# Designing a minibinder against ribosomal protein L14

The target was the putative ribosomal protein L14 from Piroplasmida.

Target sequence: MPLFKKFVEPGRLCLITYGPDAGKLCVIVDIVTNTRILVDGGMITGVERQQIPVTWIKLTDTKITLNRGAKTGTVGKAVKKFDALNAFKQTPLGKKLEIAERRKNLTDFERFKLSVAQKERRRLMREAGAGEA

Starting binder sequence: PPPHRRRVRFIDYMPYRDGGEERRLIFIGDEDVDPDSPAEIARVRAEMRRAMRRRIREILRARAAQ

Predicted starting complex, target first:
Amino acid sequence: MPLFKKFVEPGRLCLITYGPDAGKLCVIVDIVTNTRILVDGGMITGVERQQIPVTWIKLTDTKITLNRGAKTGTVGKAVKKFDALNAFKQTPLGKKLEIAERRKNLTDFERFKLSVAQKERRRLMREAGAGEA
Amino acid sequence: PPPHRRRVRFIDYMPYRDGGEERRLIFIGDEDVDPDSPAEIARVRAEMRRAMRRRIREILRARAAQ
């Protein structure tokens, strides 16, 4: 298998790893400068069409056929036509991300419930102790 | 001490012309290398740039066939 076979180019599905949309998938639509790319995931994951630094992404093996500069609707149609999200979910990275997200959500929910209960218990005990003093 | 290999991010770009327009190919990826080995880093970068030139030739060949 040749090294370095996936590139930053129009139609490449990528994962944003930094910034407000970190963890979300989007499609590379165009290369703007040596360091900035245009991405769009508005019909896919809600990532608005925007320019981001190329260092904020991780490339996937999934690439669709897409004209440079395609609009949000065209990107969404192309993703559906090539079934790109399902193809990504079949990859090791897609499976790994799904498992990690499920584990994180359960842990956060469990911690939140315990934290709320403990804060309420401490407040009640503090009030009882202050009444006796 | 144990070998000190780390995941290093490699980024590069390569300009090319497509029908009179200047375009760019960009690569971004991670490779496990010894960050204190200039020779290993140089070898990986050279391999990366060879792959980028091959991809540009493929892109231009595909457009010429249209």

Every structure and outcome described here was computed, and none was measured in a laboratory.

## Arg55 to Met

In the starting design, the first reference, binder helix residue Arg55 lay against target Phe7 and formed a salt bridge with target Glu9, near the like charge of Lys63. With Met there, the variant ranked far worse. No reliable complex was predicted, but losing the salt bridge probably cost more than relieving the repulsion gained.

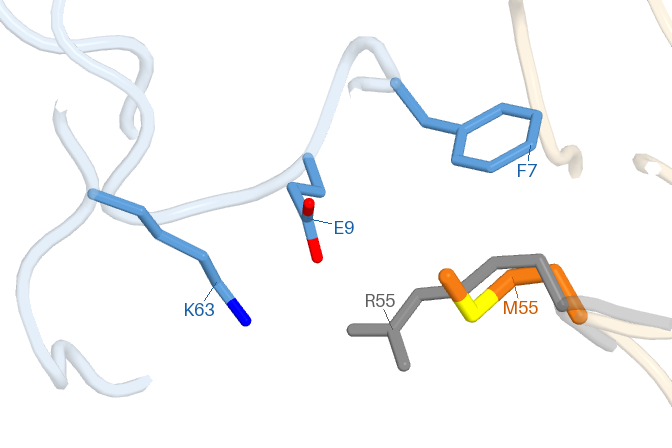
Arg55 to Met, with the old side chain gray, the new one orange, and target Phe7, Glu9 and Lys63 blue. The close-ups each come from a single predicted structure, whose polar contacts are dashed; the discussion ignores those that don't recur across predictions.

## Arg54 to Met

The neighboring binder residue, Arg54, had no consistent contact with the target. Replacing it with Met left the ranking about the same. Met found no partner either, suggesting that this position mattered little to the interface.

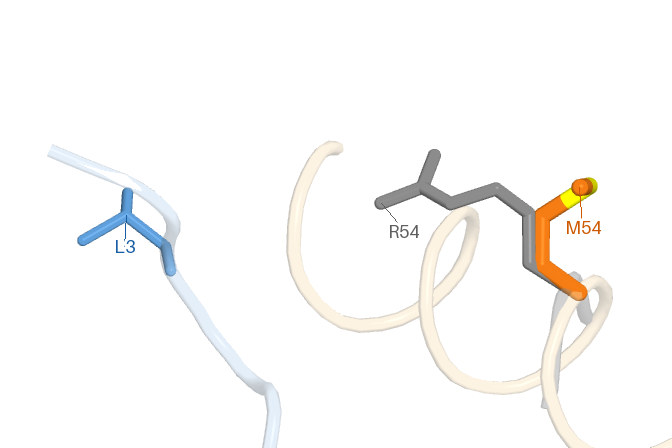
Arg54 to Met, with target Leu3.

## Ala51 to Ile

Ala51, on the binder's helix, rested against target Phe4. The Ile variant was expected to be a much weaker binder. It could not be placed on the target with confidence. Ile branches close to the backbone, which may have crowded this spot.

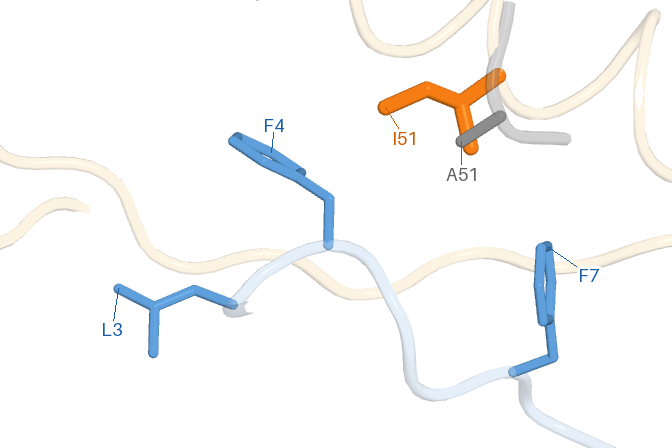
Ala51 to Ile, with target Leu3, Phe4 and Phe7.

## Leu25 to Met

Leu25, on the binder's second strand, touched target Phe7. Met was predicted to diminish binding greatly. It still reached Phe7, but contacts shifted elsewhere: binder Ile28 lost target Thr55 and Leu59, and binder Met52 lost Phe7, while new contacts formed with target Val54, Thr55 and Ile57. Leucine's shape may have seated the whole interface better.

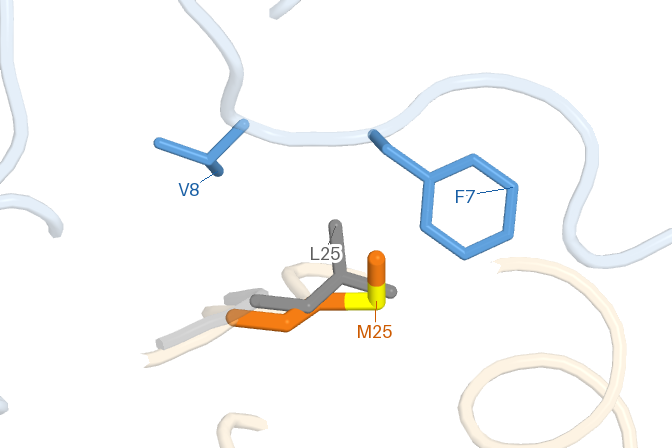
Leu25 to Met, with target Phe7 and Val8.

## Arg7 to Pro and Glu31 to Phe

Binder Arg7, on the first strand, had no lasting target contact, while Glu31, on the second, lay against target Phe4. With Pro7 and Phe31 together, the variant ranked better and became the reference.

Pro7 likewise lacked a partner, Phe31 kept the Phe4 contact, and binder Phe27 gained one with target Lys6. A nonpolar neighbor plausibly suited Phe4 better than a carboxylate did, although neither replacement was tested alone.

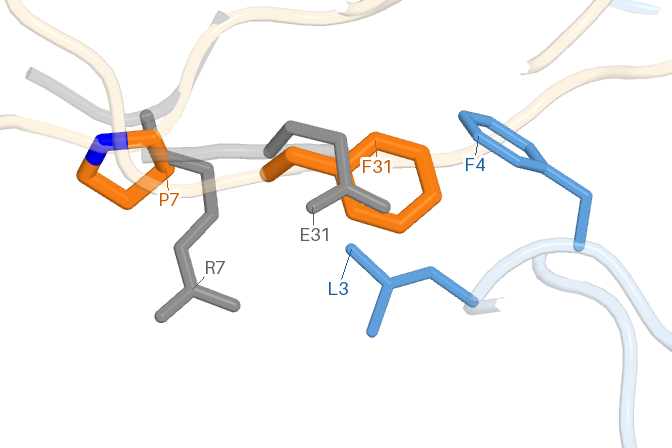
Glu31 to Phe and Arg7 to Pro, with target Leu3 and Phe4.

## Phe31 to Val

The binder's new Phe31, beside target Phe4, was next replaced with Val. This was predicted to boost binding, and the variant became the reference. Val still touched Phe4, while the contact between binder Phe27 and target Lys6 disappeared. A compact hydrophobic group apparently fitted here better than a second ring.

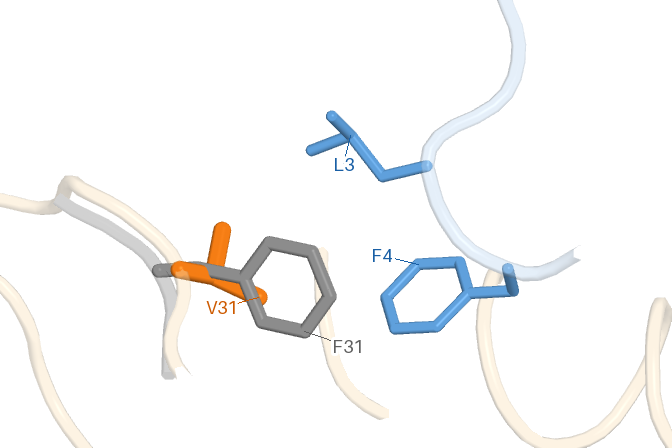
Phe31 to Val, with target Leu3 and Phe4.

## Arg24 to Ile

Arg24, on the binder's second strand, stretched across target Ile31, Thr33 and Asn34 and hydrogen-bonded to Asn34. The Ile variant ranked better and was carried forward as the reference.

Ile24 touched Thr33 and Asn34 without the hydrogen bond, and neither it nor binder Ile26 now reached target Ile31. These losses did not explain the gain, but isoleucine's preference for strands may have steadied the binder.

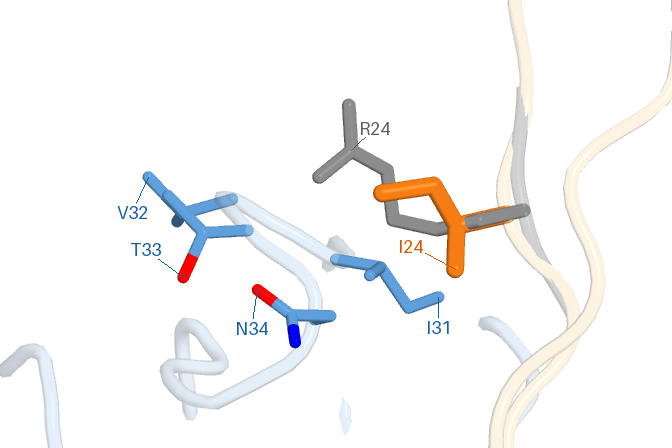
Arg24 to Ile, with target Ile31, Thr33 and Asn34.

## Pro15 to Tyr

Binder Pro15, on the first strand, made no persistent target contact. Tyr left predicted binding essentially unchanged and was not kept. It only grazed target Asn34, while binder Ile24 picked up target Ile31; both contacts were probably marginal.

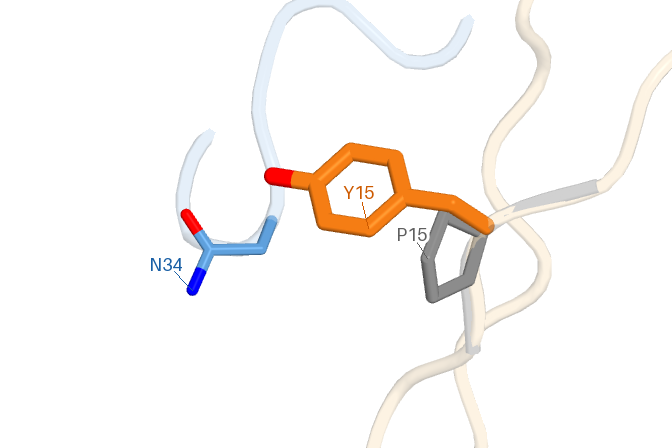
Pro15 to Tyr, with target Asn34.

## Ala51 to Met

Binder Ala51, against target Phe4, was this time replaced with Met. The variant ranked level with the reference, which stayed in place. Met reached target Pro2 as well as Phe4. Its flexible, unbranched chain may have found room that Ile could not in the starting design.

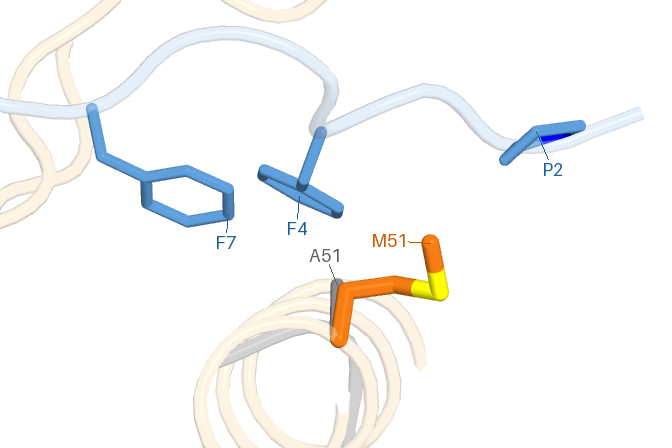
Ala51 to Met, with target Pro2, Phe4 and Phe7.

## Arg17 to Glu

Arg17, on the binder's first strand, had no regular partner on the target. Reversing its charge with Glu made no appreciable difference to the ranking. Glu had no partner either, so charge here seemed unimportant.

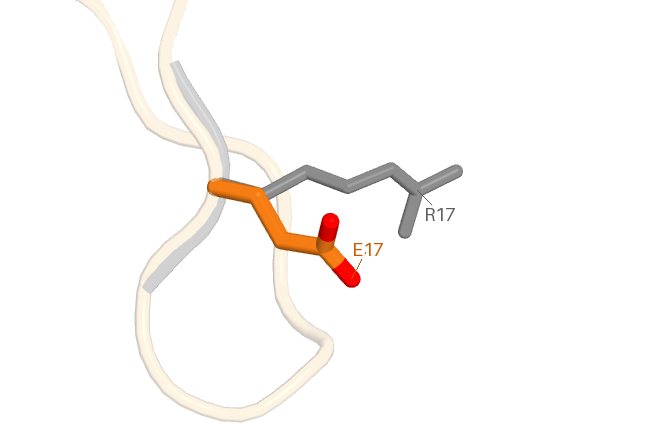
Arg17 to Glu, with no target residue near enough to draw.

## Ile26 to Phe and Met52 to Tyr

Binder Ile26 formed a backbone hydrogen bond with target Val8 and touched Val8 and Asn34, while binder Met52 lay against target Phe7. With Phe26 and Tyr52, the variant ranked far worse. The prediction gave no dependable arrangement of the two proteins. Either ring might have overfilled its space, but their effects could not be separated.

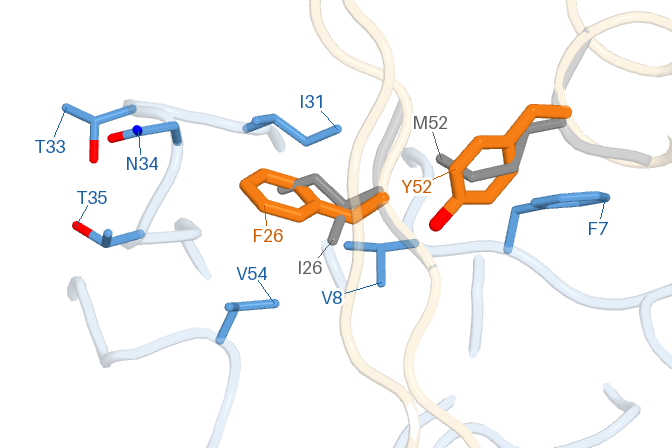
Ile26 to Phe and Met52 to Tyr, with target residues including Phe7, Val8 and Asn34.

## Ala51 to Arg and Met52 to Leu

On the binder's helix, Ala51 met target Phe4 and Met52 met target Phe7. The variant with Arg51 and Leu52 was expected to be a far weaker binder. Both contacts survived, and binder Ile26 gained target Ile31, so the contacts offered no explanation. A charge beside Phe4 or a branched chain beside Phe7 could have been responsible.

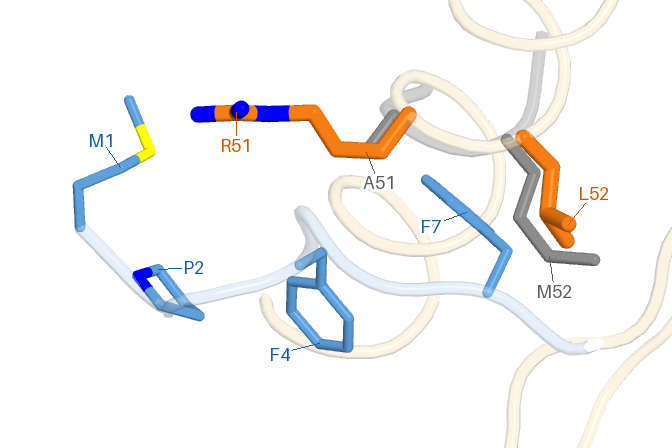
Ala51 to Arg and Met52 to Leu, with target Met1, Pro2, Phe4 and Phe7.

## Arg55 to Ile

Binder Arg55 still touched target Phe7 and paired with Glu9. Ile was predicted to diminish binding sharply. It kept the Phe7 contact but lost the salt bridge, and binder Leu25 also parted from Glu9. Target Arg68 traded its contact with binder Arg23 for a salt bridge to binder Glu21. Together with the Met result, this suggested that position 55 needed its positive charge.

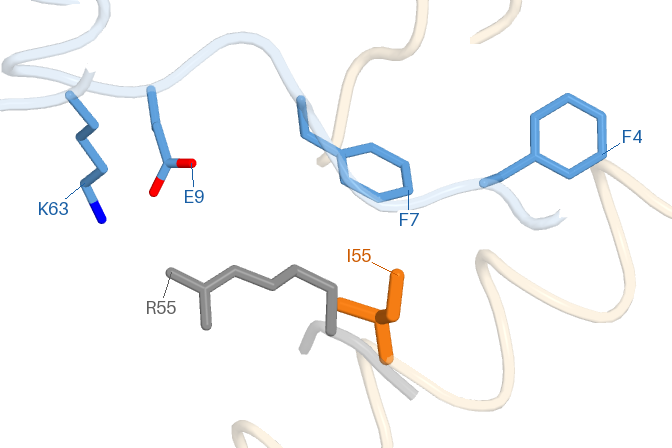
Arg55 to Ile, with target Phe4, Phe7, Glu9 and Lys63.

## Phe27 to Gln

Phe27, on the binder's second strand, contacted both target Phe4 and Phe7. The Gln variant ranked worse. Gln touched both rings and added a hydrogen bond to the backbone of target Lys6, but binder Leu25, Ile28 and Ala51 lost target Glu9, Thr55 and Phe4, respectively. A polar amide may have been poorly suited to these aromatic surroundings.

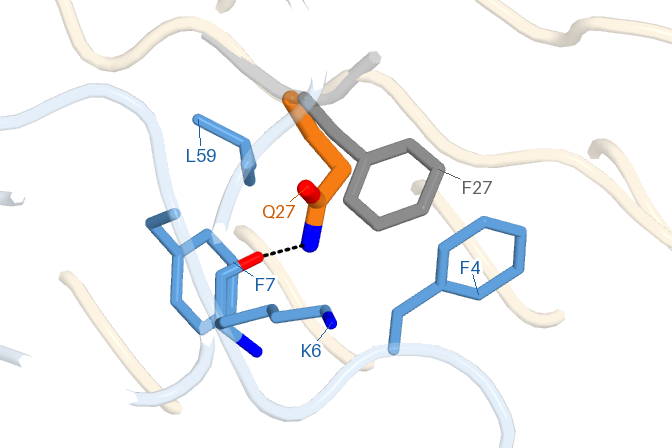
Phe27 to Gln, with target Phe4, Lys6 and Phe7.

## Phe27 to Gln and Ala51 to Met

Binder Phe27 and Ala51 shared target Phe4 as a partner. Replacing them with Gln and Met gave a variant that ranked far worse than the reference. Gln27 hydrogen-bonded to the target backbone at Phe4 and Lys6, and Met51 touched Phe4, but binder Leu25 and Ile28 again lost target Glu9 and Thr55. Met51, harmless alone, seemed to deepen the cost of Gln27, perhaps because both altered the fit around one ring.

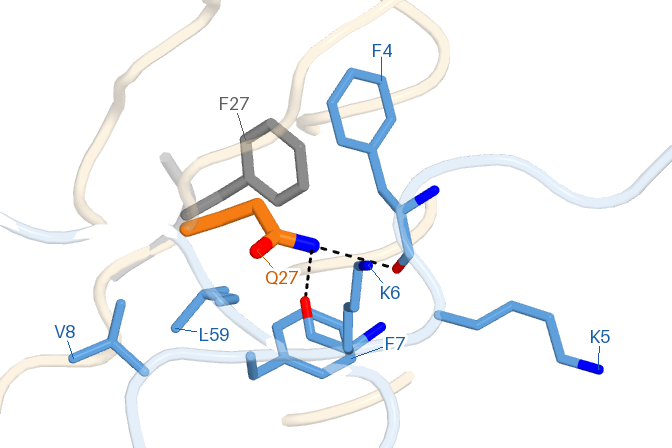
Phe27 to Gln, with target residues including Phe4, Lys6 and Phe7.

## Phe27 to Ala

Binder Phe27, against target Phe4 and Phe7, was then cut back to Ala. Predicted binding held about steady, and the reference kept Phe. Ala touched only Phe7; among other shifts, binder Val44 gained target Leu3, and binder Ile28 lost target Val54 and Thr55. The ring thus appeared dispensable, which pointed to polarity as the trouble with Gln.

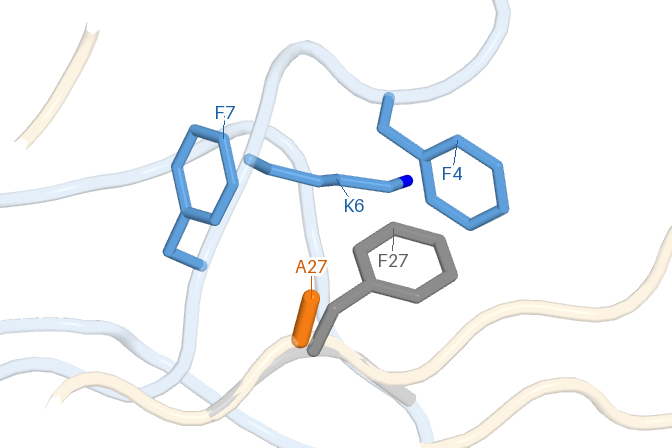
Phe27 to Ala, with target Phe4, Lys6 and Phe7.

## Ile24 to Leu

Binder Ile24 rested on target Thr33 and Asn34. The Leu variant ranked about equally and was not adopted. Leu kept both contacts and added target Ile31. Since Leu favors strands less than Ile, their shared nonpolar character may better explain the advantage over Arg.

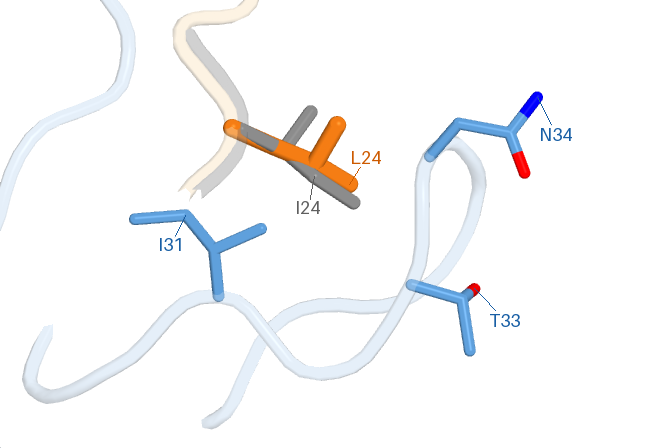
Ile24 to Leu, with target Ile31, Thr33 and Asn34.

## Ile26 to Val

Binder Ile26 touched target Val8 and Asn34. Shortening it to Val had little effect on predicted binding, and Ile stayed. Val lost Asn34 but preserved the packing and backbone hydrogen bond with Val8, probably the more important interactions.

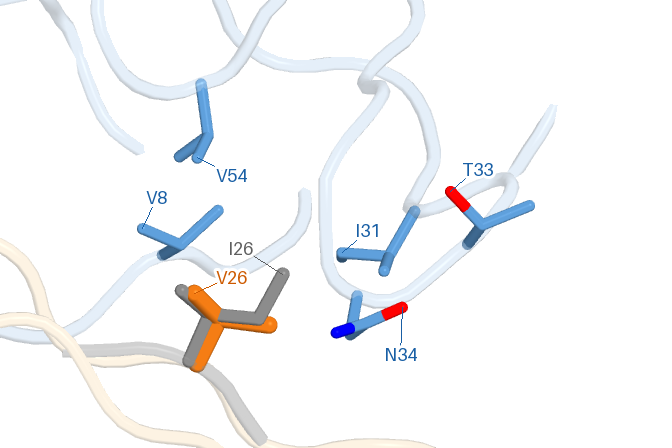
Ile26 to Val, with target residues including Val8 and Asn34.

## Val31 to Ile

Binder Val31 sat against target Phe4. With Ile there, the variant was expected to bind about as well as the reference. Ile made the same contact, so its extra carbon apparently added nothing.

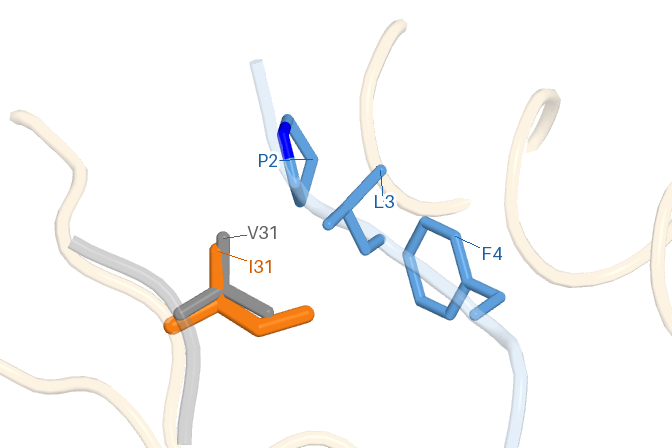
Val31 to Ile, with target Pro2, Leu3 and Phe4.

## The final design and what the predictions favored

The best design carried Arg7 to Pro, Arg24 to Ile and Glu31 to Val. It ranked far better than the start, with a confidently predicted interface.

Final binder sequence: PPPHRRPVRFIDYMPYRDGGEERILIFIGDVDVDPDSPAEIARVRAEMRRAMRRRIREILRARAAQ

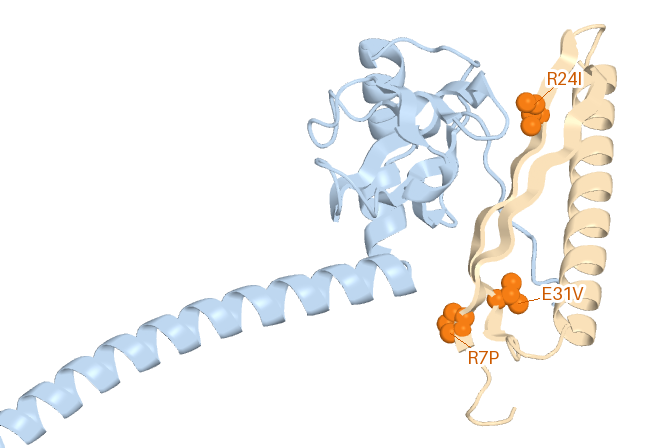
The final complex, with the target pale blue, the binder pale orange, and side chains that differ from the start as orange spheres.

The predictions favored a largely nonpolar surface around two target rings. Binder Phe27, Val31, Val44, Glu47, Met48 and Ala51 surrounded target Phe4, while Leu25, Phe27, Met52 and Arg55 met target Phe7. Binder Ile26 paired its backbone with target Val8, and binder Ile28 covered target Val54, Thr55 and Leu59.

On the binder, the favored choices were Arg at 55 to pair with target Glu9, Leu at 25, Ile or Leu at 24, and Val or Ile at 26 and 31. Taken singly, Ala at 27 and Met at 51 were tolerated. The predictions argued against Met or Ile at 55, Met at 25, Ile at 51 and polar Gln at 27, and against combining Phe26 with Tyr52 or Arg51 with Leu52.